Target, DUF6283 family protein from Nocardia: MTAPQHPHCDDPAEPIESVRHRKFPCAECPWRRDTAPGQFSQDRFDYLAATTGSPGQEVWLDAPLFACHKSPEGHEEACAGWLATVGYYHLGVRLAVHSKRLDPAALEAGPDWPELHTSYSDMVEAKAHRPETP

Starting antibody Fv (HC, heavy chain; LC, light chain; each numbered sequentially): VH: QVQLQQSGDDLVKPGASVKLSCKASGYTFDLPNMDWIKQRPGQGLEWIGRIMILIGYAYYNEIFKGKATLTVDISSSTAYIQLSSLSSEDSAVYFCARKDTVIRRLVYWGQGTSVTVSS VL: DIQMTQSPASLSASVGETVTITCRTSGDIGKSLAWYQQKQGKSPQLLVYNADKLLDGVPSRFSGSGSVTQYTLKISSLQPEDFGNYYCQHQDKTSWTFGGGTKVEIK

The predicted pose of the binder on its target:
């Protein structure tokens, strides 16, 4: 055994809970093109960058999820817009789909959803508060 | 431009398997997902299933479970459908198609591959 | 599971006529309905999405309407290139369902 188990956090006999997530992008969701800019600082997005991978640069199983801003602490729900655009670059999300802890439909935008940004960098460029903006 | 080029038509014997291909170009082949649609001669369209390309996860119309297997090869930008235990009911044109990400409907279609099952 | 019933199964019309194709659903689908055209030997092509939104490049003689459980595709002033098959289509989260189709033939 090359790595220790997590006996207090990872009971192997207990069922793995389904991934909590929103089913529609929240009104304030930064992934929506129609939400106002300036709701999040660049520092906030730098912190949240750990949630999001890219092709060939996927984030690991234990990386945080991009949670809905309105989620209660300790009951975080993954943002629907994040799941539907870049969620599959998160290896934990892929595992959740394969283990039936996440409905694969969560990784697709619904037909009547608002338009979404297509990448983390595009979203951050559109939504982050910039100091001394003209 | 997004293009989906499907493999050539096949004539196959009953009981055999066939694997059809759909090669994508004009976009990054990890998004969006790929759908497959069957059309028997003179009949309508039947959705077979969808493969989520980066995950390699496929989900199927119930009537095609056990008949169709969807796979992808990301390095060659190619999606595949394998049809097993072929019978005359499997003689059809098979389309691959994908959604436009803004409209969120199947906009891009391959030209179709005709499979004929005969002894 | 949403069941879709498309009518008529076929119709004959002359160039210049107006035709109407109907798609009924077994439950409210919230205008999540598309219309496709398929000409002989070709792949289907999207005409209308979200019940009433015309895809760019589709002639304005095509129009979609409807809500809840009844949806309509109207072709005004039918042209020779409009003969072929028409399908309504509903998208659930993971499932796609096509109507049975309507063949539009020249009279």
């Amino acid at each position: 055994m090359t790595a220790p188990q997590h006996p207090h956090c990872d009971d192997p006999a207990e069922p793995i809970e389904s991934v909590r997530h929103r089913k529609f992008p929240c009104a304030e969701c930064p992934w929506r093109r129609d939400t106002a800019p300036g709701q999040f600082s660049q520092d906030r997005f730098d912190y949240l960058a750990a949630t999001t991978g890219s092709p060939g640069q996927e984030v690991w199983l234990d990386a945080p999820l991009f949670a809905c801003h309105k989620s209660p602490e300790g009951h975080e729900e993954a943002c629907a817009g994040w799941l539907a655009t870049v969620g599959y670059y998160h290896l934990g999300v892929r595992l959740a789909v394969h283990s039936k802890r996440l409905d694969p439909a969560a990784l697709e935008a619904g037909p009547d959803w608002p338009e979404l940004h297509t990448s983390y960098s595009d979203m951050v460029e559109a939504k982050a508060h910039r100091p001394e903006t003209p | 431009q997004v293009q989906l080029q499907q493999s050539g038509d096949d004539l196959v014997k009953p009981g055999a398997s066939v694997k059809l291909s759909c090669k994508a170009s004009g976009y990054t082949f990890d998004l969006p997902n790929m759908d497959w649609i069957k059309q028997r001669p003179g009949q309508g369209l039947e959705w077979i299933g969808r493969i989520m390309i980066l995950i390699g996860y496929a989900y199927y119309n119930e009537i095609f479970k056990g008949k169709a297997t969807l796979t992808v090869d990301i390095s060659s930008s190619t999606a595949y459908i394998q049809l097993s235990s072929l019978s005359s009911e499997d003689s059809a044109v098979y389309f691959c198609a994908r959604k436009d990400t803004v409209i969120r409907r199947l906009v891009y279609w391959g030209q179709g591959t005709s499979v004929t099952v005969s002894s | 599971d949403i069941q879709m019933t498309q009518s008529p199964a076929s119709l004959s019309a002359s160039v210049g006529e107006t035709v109407t194709i109907t798609c009924r659903t077994s439950g409210d689908i919230g205008k999540s309905l598309a219309w496709y055209q398929q000409k002989q030997g070709k792949s289907p092509q999207l005409l209308v999405y979200n019940a009433d939104k015309l895809l760019d490049g589709v002639p304005s003689r095509f129009s979609g309407s409807g809500s809840v459980t009844q949806y309509t595709l109207k072709i005004s002033s039918l042209q020779p290139e409009d003969f072929g098959n028409y399908y309504c289509q509903h998208q659930d989260k993971t499932s796609w369902t096509f109507g049975g189709g309507t063949k539009v033939e020249i009279k």

Every structure and outcome here is computed: better or worse binding means better or worse modelled interface quality, and no experiment stands behind it.

## Design 1: HC 30, HC 50, LC 93

The template is always the best design so far, at first the starting antibody. This design makes HC p.Asp30Ser/p.Arg50Tyr and LC p.Lys93Arg. In CDR-H1, HC Asp30 hydrogen-bonds target Tyr89; in CDR-H2, HC Arg50 forms a salt bridge with target Glu108; in CDR-L3, LC Lys93 only grazes target Lys23 and Ala105. What happens to the complex?

Prediction: the three mutations together are predicted to destabilize it strongly, and the template stays. The model finds no reliable placement, so new contacts cannot be read. A likely contributor is Tyr50, which has no charge to pair with Glu108.

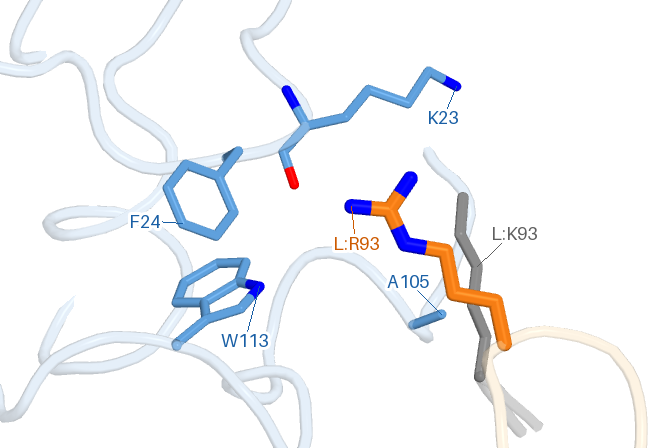
LC p.Lys93Arg laid onto the earlier pose (old side chain gray, new orange, target blue), near target Lys23, Phe24, Ala105 and Trp113. In every panel, a dashed line is a polar contact in that particular model; the description keeps to bonds found in a majority of the models.

## Design 2: HC 30, 54, 55, 59

Now HC p.Asp30Ile/p.Leu54Tyr/p.Ile55Gln/p.Tyr59Arg is tried. Asp30 hydrogen-bonds target Tyr89. The other three sit in CDR-H2: Leu54 lies against target Tyr88 and Tyr89, Ile55 against Arg94 and His98 with a backbone hydrogen bond to His98, and Tyr59 against Pro104. Does the interface hold?

Prediction: the modelled interface deteriorates badly, and the template is kept. No trustworthy pose emerges. One plausible reason is that Gln55 puts a polar group where a greasy side chain was packed, but the four changes cannot be separated.

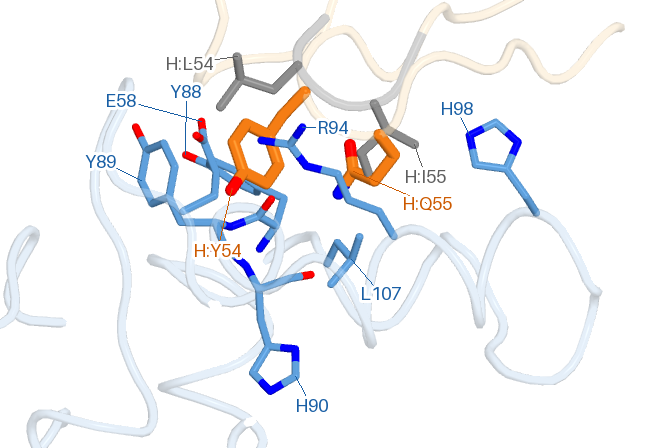
HC p.Leu54Tyr and p.Ile55Gln laid onto the earlier pose, near target Tyr88, Tyr89, Arg94 and His98.

## Design 3: HC 50, 52

HC p.Arg50Thr/p.Met52Val changes two CDR-H2 residues. Arg50 holds the salt bridge to target Glu108, while Met52 rests on target Pro104 and Leu107. Can smaller side chains do the same work?

Prediction: this design comes out far behind, leaving the template as it was. Again the binder is not placed with confidence. Threonine is uncharged, so the salt bridge to Glu108 cannot form, which probably matters; the share owed to Val52 is unknown.

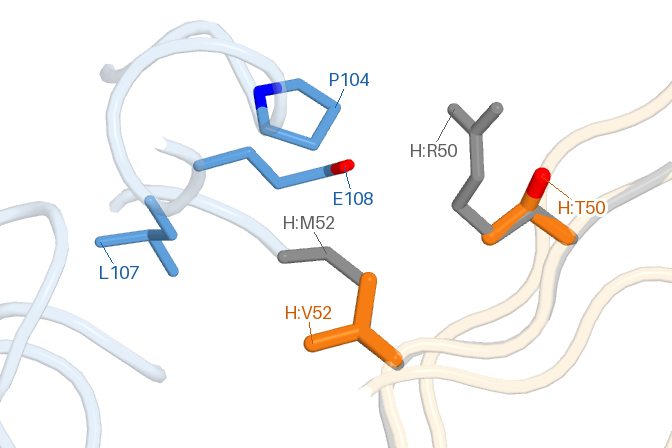
HC p.Met52Val and p.Arg50Thr laid onto the earlier pose, near target Pro104, Leu107 and Glu108.

## Design 4: HC 31, 33, 104

HC p.Leu31Asp/p.Asn33Ser/p.Arg104Thr spans two loops. In CDR-H1, Leu31 packs against target Tyr88 and Asn33 hydrogen-bonds target Glu108. In CDR-H3, Arg104 covers target Ala109 and Trp113, and its side chain hydrogen-bonds the backbone of Gly110, Trp113 and Pro114. What does the trio do?

Prediction: affinity is predicted to fall sharply, so nothing is carried forward. Asp31 makes no lasting contact, Ser33 just brushes Glu108, and Thr104 has only marginal contact with Ala109, Gly110 and Pro111. The short threonine probably cannot replace arginine's reach, though the mutations are not tested singly.

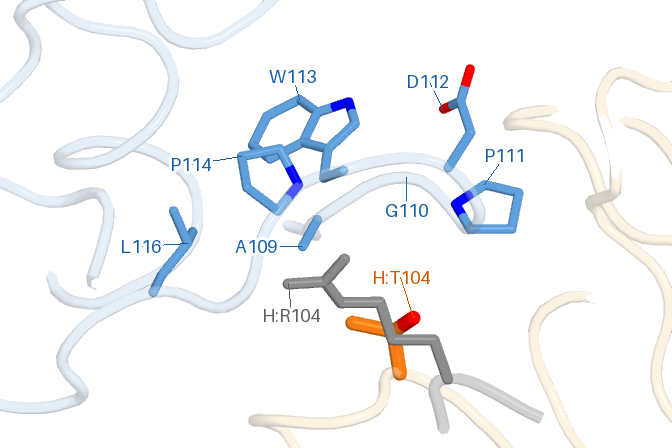
HC p.Arg104Thr, near target Ala109, Gly110, Trp113 and Pro114.

## Design 5: HC 31, 33, 56, 105

HC p.Leu31Glu/p.Asn33Ser/p.Gly56Glu/p.Arg105Tyr starts from the same template. Leu31 packs on target Tyr88, Asn33 hydrogen-bonds Glu108, Gly56 in CDR-H2 touches nothing lasting, and Arg105 in CDR-H3 skims Pro111. Is this set an improvement?

Prediction: yes, the modelled interface improves, and all four mutations enter the template. Tyr105 now packs on target Pro111, and the side chain of LC Asn50 hydrogen-bonds that residue's backbone. Glu31 has no stable contact, while Ser33 and Glu56 lightly touch Glu108 and His98. Tyrosine's broad ring suits a proline surface, a plausible but unisolated reason.

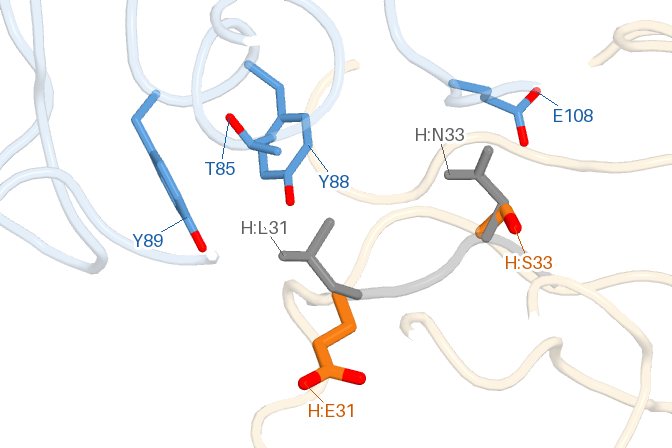
HC p.Leu31Glu and p.Asn33Ser, near target Thr85, Tyr88, Tyr89 and Glu108.

## Design 6: HC 30, 101

HC p.Asp30Thr/p.Thr101Leu follows. Asp30 hydrogen-bonds target Tyr89; Thr101, in CDR-H3, has no steady partner. Does the pair help or hurt?

Prediction: it is expected to help, and both mutations join the template. Thr30 keeps the hydrogen bond to Tyr89, as a polar side chain can, and Leu101 reaches the edge of target Thr118. Elsewhere, HC Thr28 now packs on Pro55 and the Tyr59 side chain bonds the backbone of Ala105, while Ile55 gives up its backbone bond to His98. Which mutation matters more is unresolved.

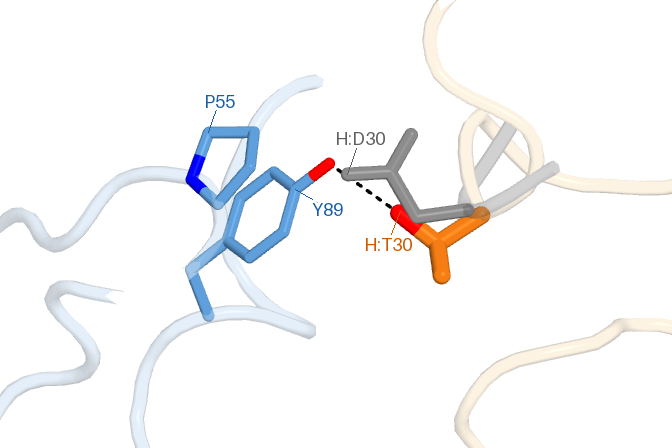
HC p.Asp30Thr, near target Pro55 and Tyr89.

## Design 7: HC 28, 57, 59, 104

HC p.Thr28Tyr/p.Tyr57Gly/p.Tyr59Trp/p.Arg104Thr alters four contact residues. Thr28 lies on target Pro55, Tyr57 on Pro104, and Tyr59 hydrogen-bonds the backbone of Ala105. Arg104 packs on Ala109 and bonds the backbone of Trp113 and Pro114. How does the complex respond?

Prediction: it is strongly destabilized in the model, and the template does not change. The pose is too uncertain to show new contacts. Glycine has no side chain to cover Pro104, one likely loss among several.

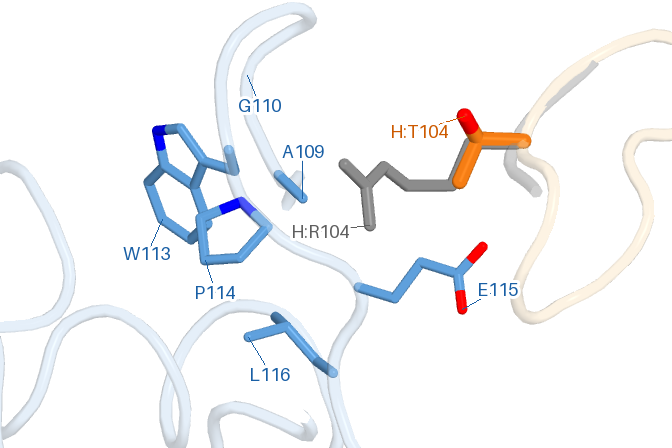
HC p.Arg104Thr laid onto the earlier pose, near target Ala109, Trp113, Pro114 and Leu116.

## Design 8: HC 54, 55, 103, 104

HC p.Leu54Phe/p.Ile55Leu/p.Ile103Arg/p.Arg104Gln is next. Leu54 packs on target Tyr88, Tyr89 and Arg94; Ile55 on Arg94 and Leu107; Ile103, in CDR-H3, grazes Glu115; Arg104 packs on Ala109 and bonds the backbone of Trp113 and Pro114. Are these substitutes good enough?

Prediction: the design falls behind, and the template stands. Phe54 and Leu55 keep most of their packing and add backbone hydrogen bonds to Arg94 and His98, but Arg103 finds no partner. Gln104 still packs on Ala109 yet loses its bonds to Trp113 and Pro114, perhaps because it is shorter and uncharged.

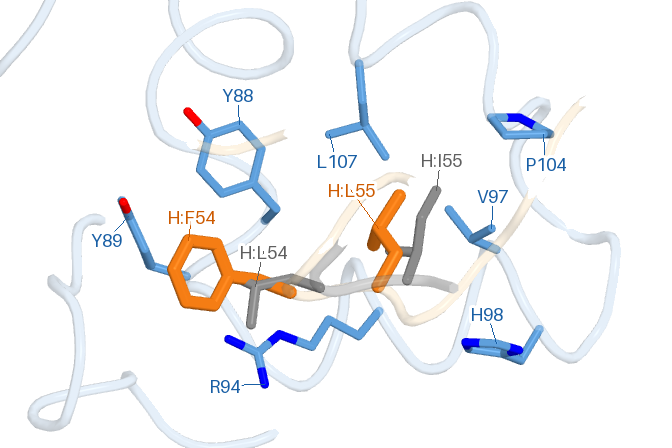
HC p.Ile55Leu and p.Leu54Phe, near target Tyr88, Tyr89, Arg94, His98 and Leu107.

## Design 9: HC 30, 31, 101

HC p.Thr30Asp/p.Glu31Leu/p.Leu101Thr restores three starting residues. In the template, Thr30 hydrogen-bonds target Tyr89, Glu31 packs on Tyr89, and Leu101 brushes Thr118. Is the older set as good?

Prediction: it is expected to hurt, and the template is retained. Asp30 has only fleeting contact with Pro55, Tyr88 and Tyr89, and neither Leu31 nor Thr101 holds a target residue. HC Ile55 regains its backbone bond to His98, which evidently does not compensate. Losing polar contact with Tyr89 is a plausible cause.

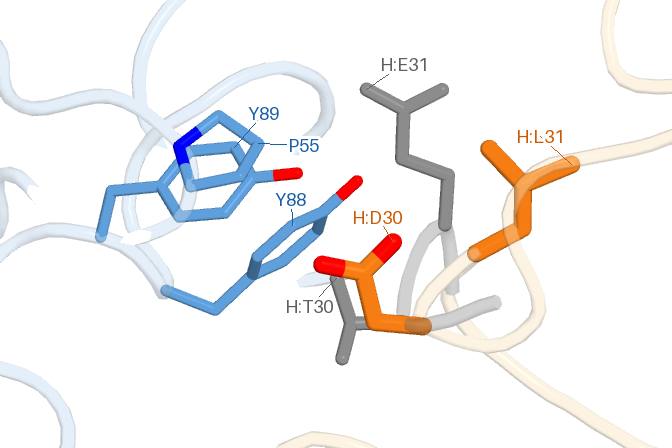
HC p.Glu31Leu and p.Thr30Asp, near target Pro55, Tyr88 and Tyr89.

## Design 10: HC 54, HC 101, LC 92, LC 93

HC p.Leu54Pro/p.Leu101Tyr combines with LC p.Asp92Tyr/p.Lys93Ser. HC Leu54 packs on target Tyr88, Tyr89 and Arg94; HC Leu101 skims Thr118; LC Asp92 skims Pro111. LC Lys93 now packs on Ala105, Ala109 and Gly110 and hydrogen-bonds the backbone of Ala105 and Glu108. What follows?

Prediction: predicted affinity decreases greatly, and the template remains. Pro54 keeps only Tyr88, Tyr101 stays marginal at Leu116 and Thr118, and both new LC residues lose the target. Serine is probably too short to replace Lys93, but the blame is shared.

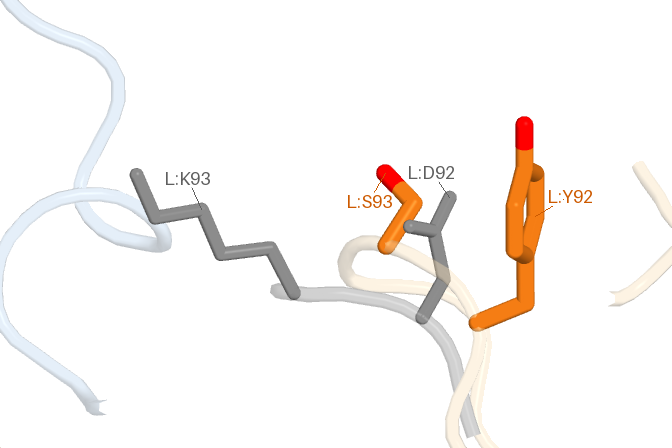
LC p.Lys93Ser and p.Asp92Tyr, with the old binder laid onto the new pose; no target residue is close enough to be drawn.

## Design 11: HC 31, 104

HC p.Glu31His/p.Arg104Tyr replaces two charged residues. Glu31 packs on target Tyr89; Arg104 packs on Ala109 and bonds the backbone of Trp113 and Pro114. Can aromatic rings take over?

Prediction: the modelled interface deteriorates by a wide margin, so the template is unchanged. His31 does bond the backbone of target Thr85 and pack on Tyr88, and Tyr104 packs on Ala109 and Gly110. However, the hydrogen bonds to Trp113 and Pro114 vanish, as does Thr30's to Tyr89. Lost polar contacts probably outweigh the added packing.

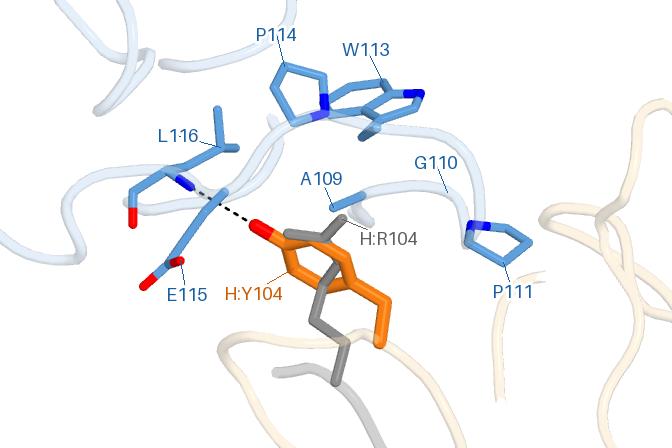
HC p.Arg104Tyr, near target Ala109, Gly110, Trp113 and Pro114.

## Design 12: HC 52, 104

With HC p.Met52Tyr/p.Arg104Val, the old Met52 packs on target Leu107 and Glu108, and Arg104 makes the same contacts as before. Does the complex survive?

Prediction: it comes out far behind, and neither mutation is kept. The model offers no dependable pose. Valine's side chain cannot hydrogen-bond the backbone of Trp113 or Pro114, a likely part of the problem; Tyr52's effect is not isolated.

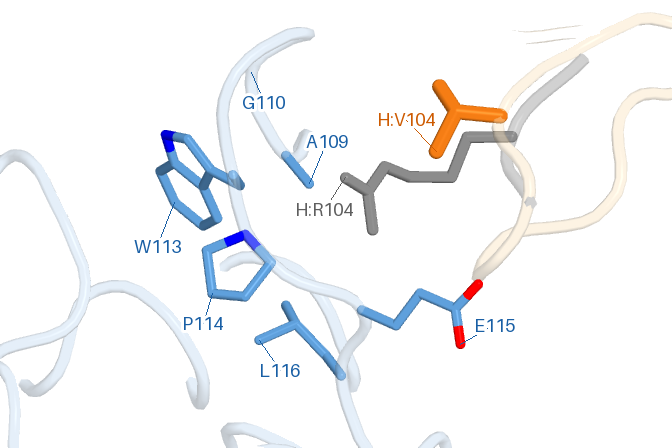
HC p.Arg104Val laid onto the earlier pose, near target Ala109, Trp113, Pro114 and Leu116.

## Design 13: HC 50, 55

HC p.Arg50Gly/p.Ile55Leu removes the Arg50 salt bridge partner of target Glu108 and reshapes Ile55, which packs on Arg94 and Leu107. What is the result?

Prediction: the pair is predicted to destabilize the complex severely, and the template carries on. Its placement is unreliable. Glycine leaves Glu108 without Arg50's opposite charge, the likelier culprit, since Leu55 kept its packing in Design 8.

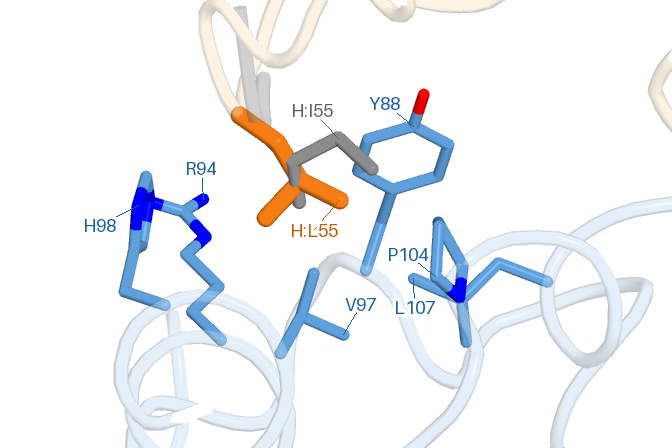
HC p.Ile55Leu, near target Arg94, Val97, His98 and Leu107.

## Design 14: HC 28, 54, 103

HC p.Thr28Ser/p.Leu54Ala/p.Ile103Phe trims two side chains and enlarges one. Thr28 packs on target Pro55, Leu54 on Tyr88, Tyr89 and Arg94, and Ile103 grazes Glu115. Does the fit suffer?

Prediction: it does; the design ranks behind, and the template holds. Ser28 barely meets Pro55, Phe103 meets nothing for long, and Ala54 packs only on Tyr88, though its backbone bonds Arg94. Alanine's small size plausibly explains the lost packing.

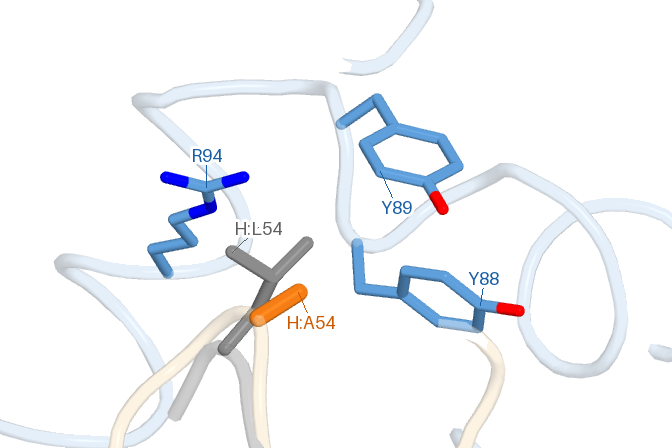
HC p.Leu54Ala, near target Tyr88, Tyr89 and Arg94.

## Design 15: HC 58, HC 106, LC 92

HC p.Ala58Val/p.Leu106Phe and LC p.Asp92Gly alter the edges of the site. The two HC residues, in CDR-H2 and CDR-H3, have no lasting target contact, and LC Asp92 only skims Pro111. Can such changes matter?

Prediction: predicted affinity increases, and all three mutations enter the template. Their own contacts stay as slight or absent as before. Elsewhere, HC Ser33 hydrogen-bonds target Glu108, Ile55 packs on Pro104 and Val102 on Arg33, while LC Lys93 loses Ala109. The contacts do not show how the mutations cause this.

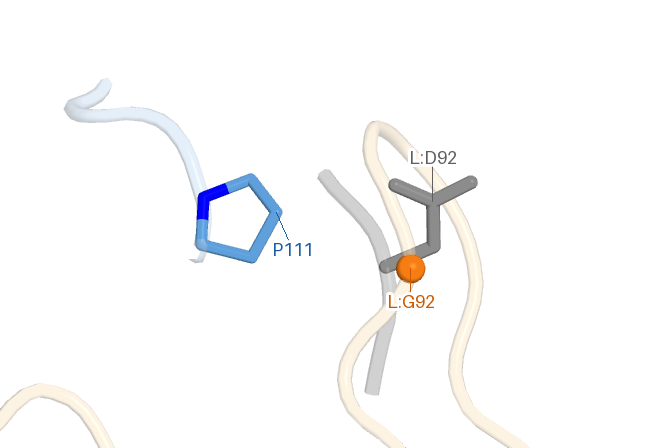
LC p.Asp92Gly, near target Pro111.

## Design 16: HC 28, 54, 101

HC p.Thr28Ile/p.Leu54Phe/p.Leu101Met keeps to nonpolar replacements. Thr28 packs on target Pro55, Leu54 on Tyr88, Tyr89 and Arg94, and Leu101 on Thr118. Is more bulk useful?

Prediction: the design comes out behind, and the template stays. Phe54 and Met101 keep their predecessors' partners, but Ile28 loses Pro55, and the hydrogen bonds from HC Thr30 and Glu31 to Tyr89 disappear. That polar loss may explain the result.

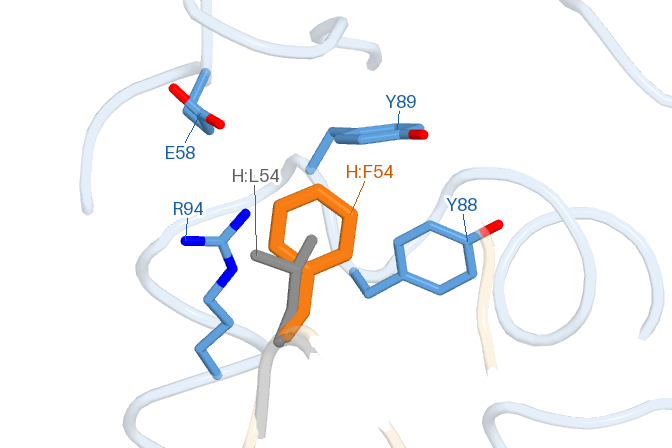
HC p.Leu54Phe, near target Tyr88, Tyr89 and Arg94.

## The best design

Design 15 is the best overall, and is predicted to be far better than the start.

Final HC and LC: VH: QVQLQQSGDDLVKPGASVKLSCKASGYTFTEPSMDWIKQRPGQGLEWIGRIMILIEYVYYNEIFKGKATLTVDISSSTAYIQLSSLSSEDSAVYFCARKDLVIRYFVYWGQGTSVTVSS VL: DIQMTQSPASLSASVGETVTITCRTSGDIGKSLAWYQQKQGKSPQLLVYNADKLLDGVPSRFSGSGSVTQYTLKISSLQPEDFGNYYCQHQGKTSWTFGGGTKVEIK

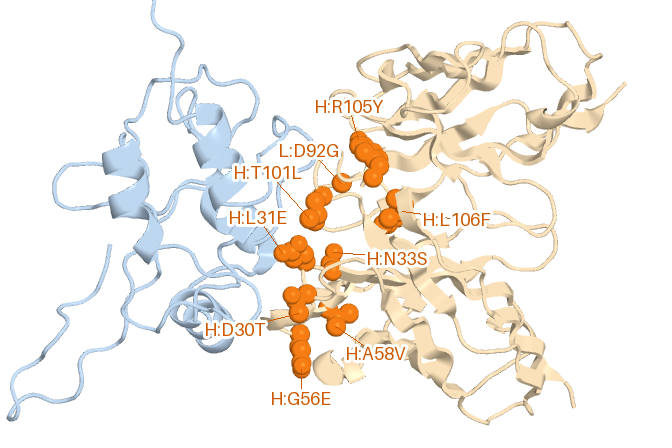
The whole final complex, target pale blue and binder pale orange, with side chains that differ from the start as orange spheres.

## What this target wants

The predictions favor a positive charge facing target Glu108. HC Arg50 supplies it, and Tyr, Thr and Gly there all rank far behind, always alongside other mutations. HC Lys99 also pairs with Glu108 but is never varied.

At HC 104, they favor arginine, which packs on Ala109 and bonds the backbone of Trp113 and Pro114. Thr, Gln, Tyr and Val all appear in losing sets.

HC 52, 54 and 55 favor the nonpolar Met, Leu and Ile, against Tyr88, Tyr89, Arg94, Pro104 and Leu107. Even Phe54, which keeps its packing, never comes out ahead.

Near Tyr89, polar Thr30 and Glu31 look best, and Thr28 suits Pro55. Tyr105 beside Pro111 and LC Lys93 also seem worth keeping. Best avoided are uncharged residues at HC 50, short ones at HC 104, and polar or undersized ones in the nonpolar patch. Since mutations came in groups, each lesson remains provisional.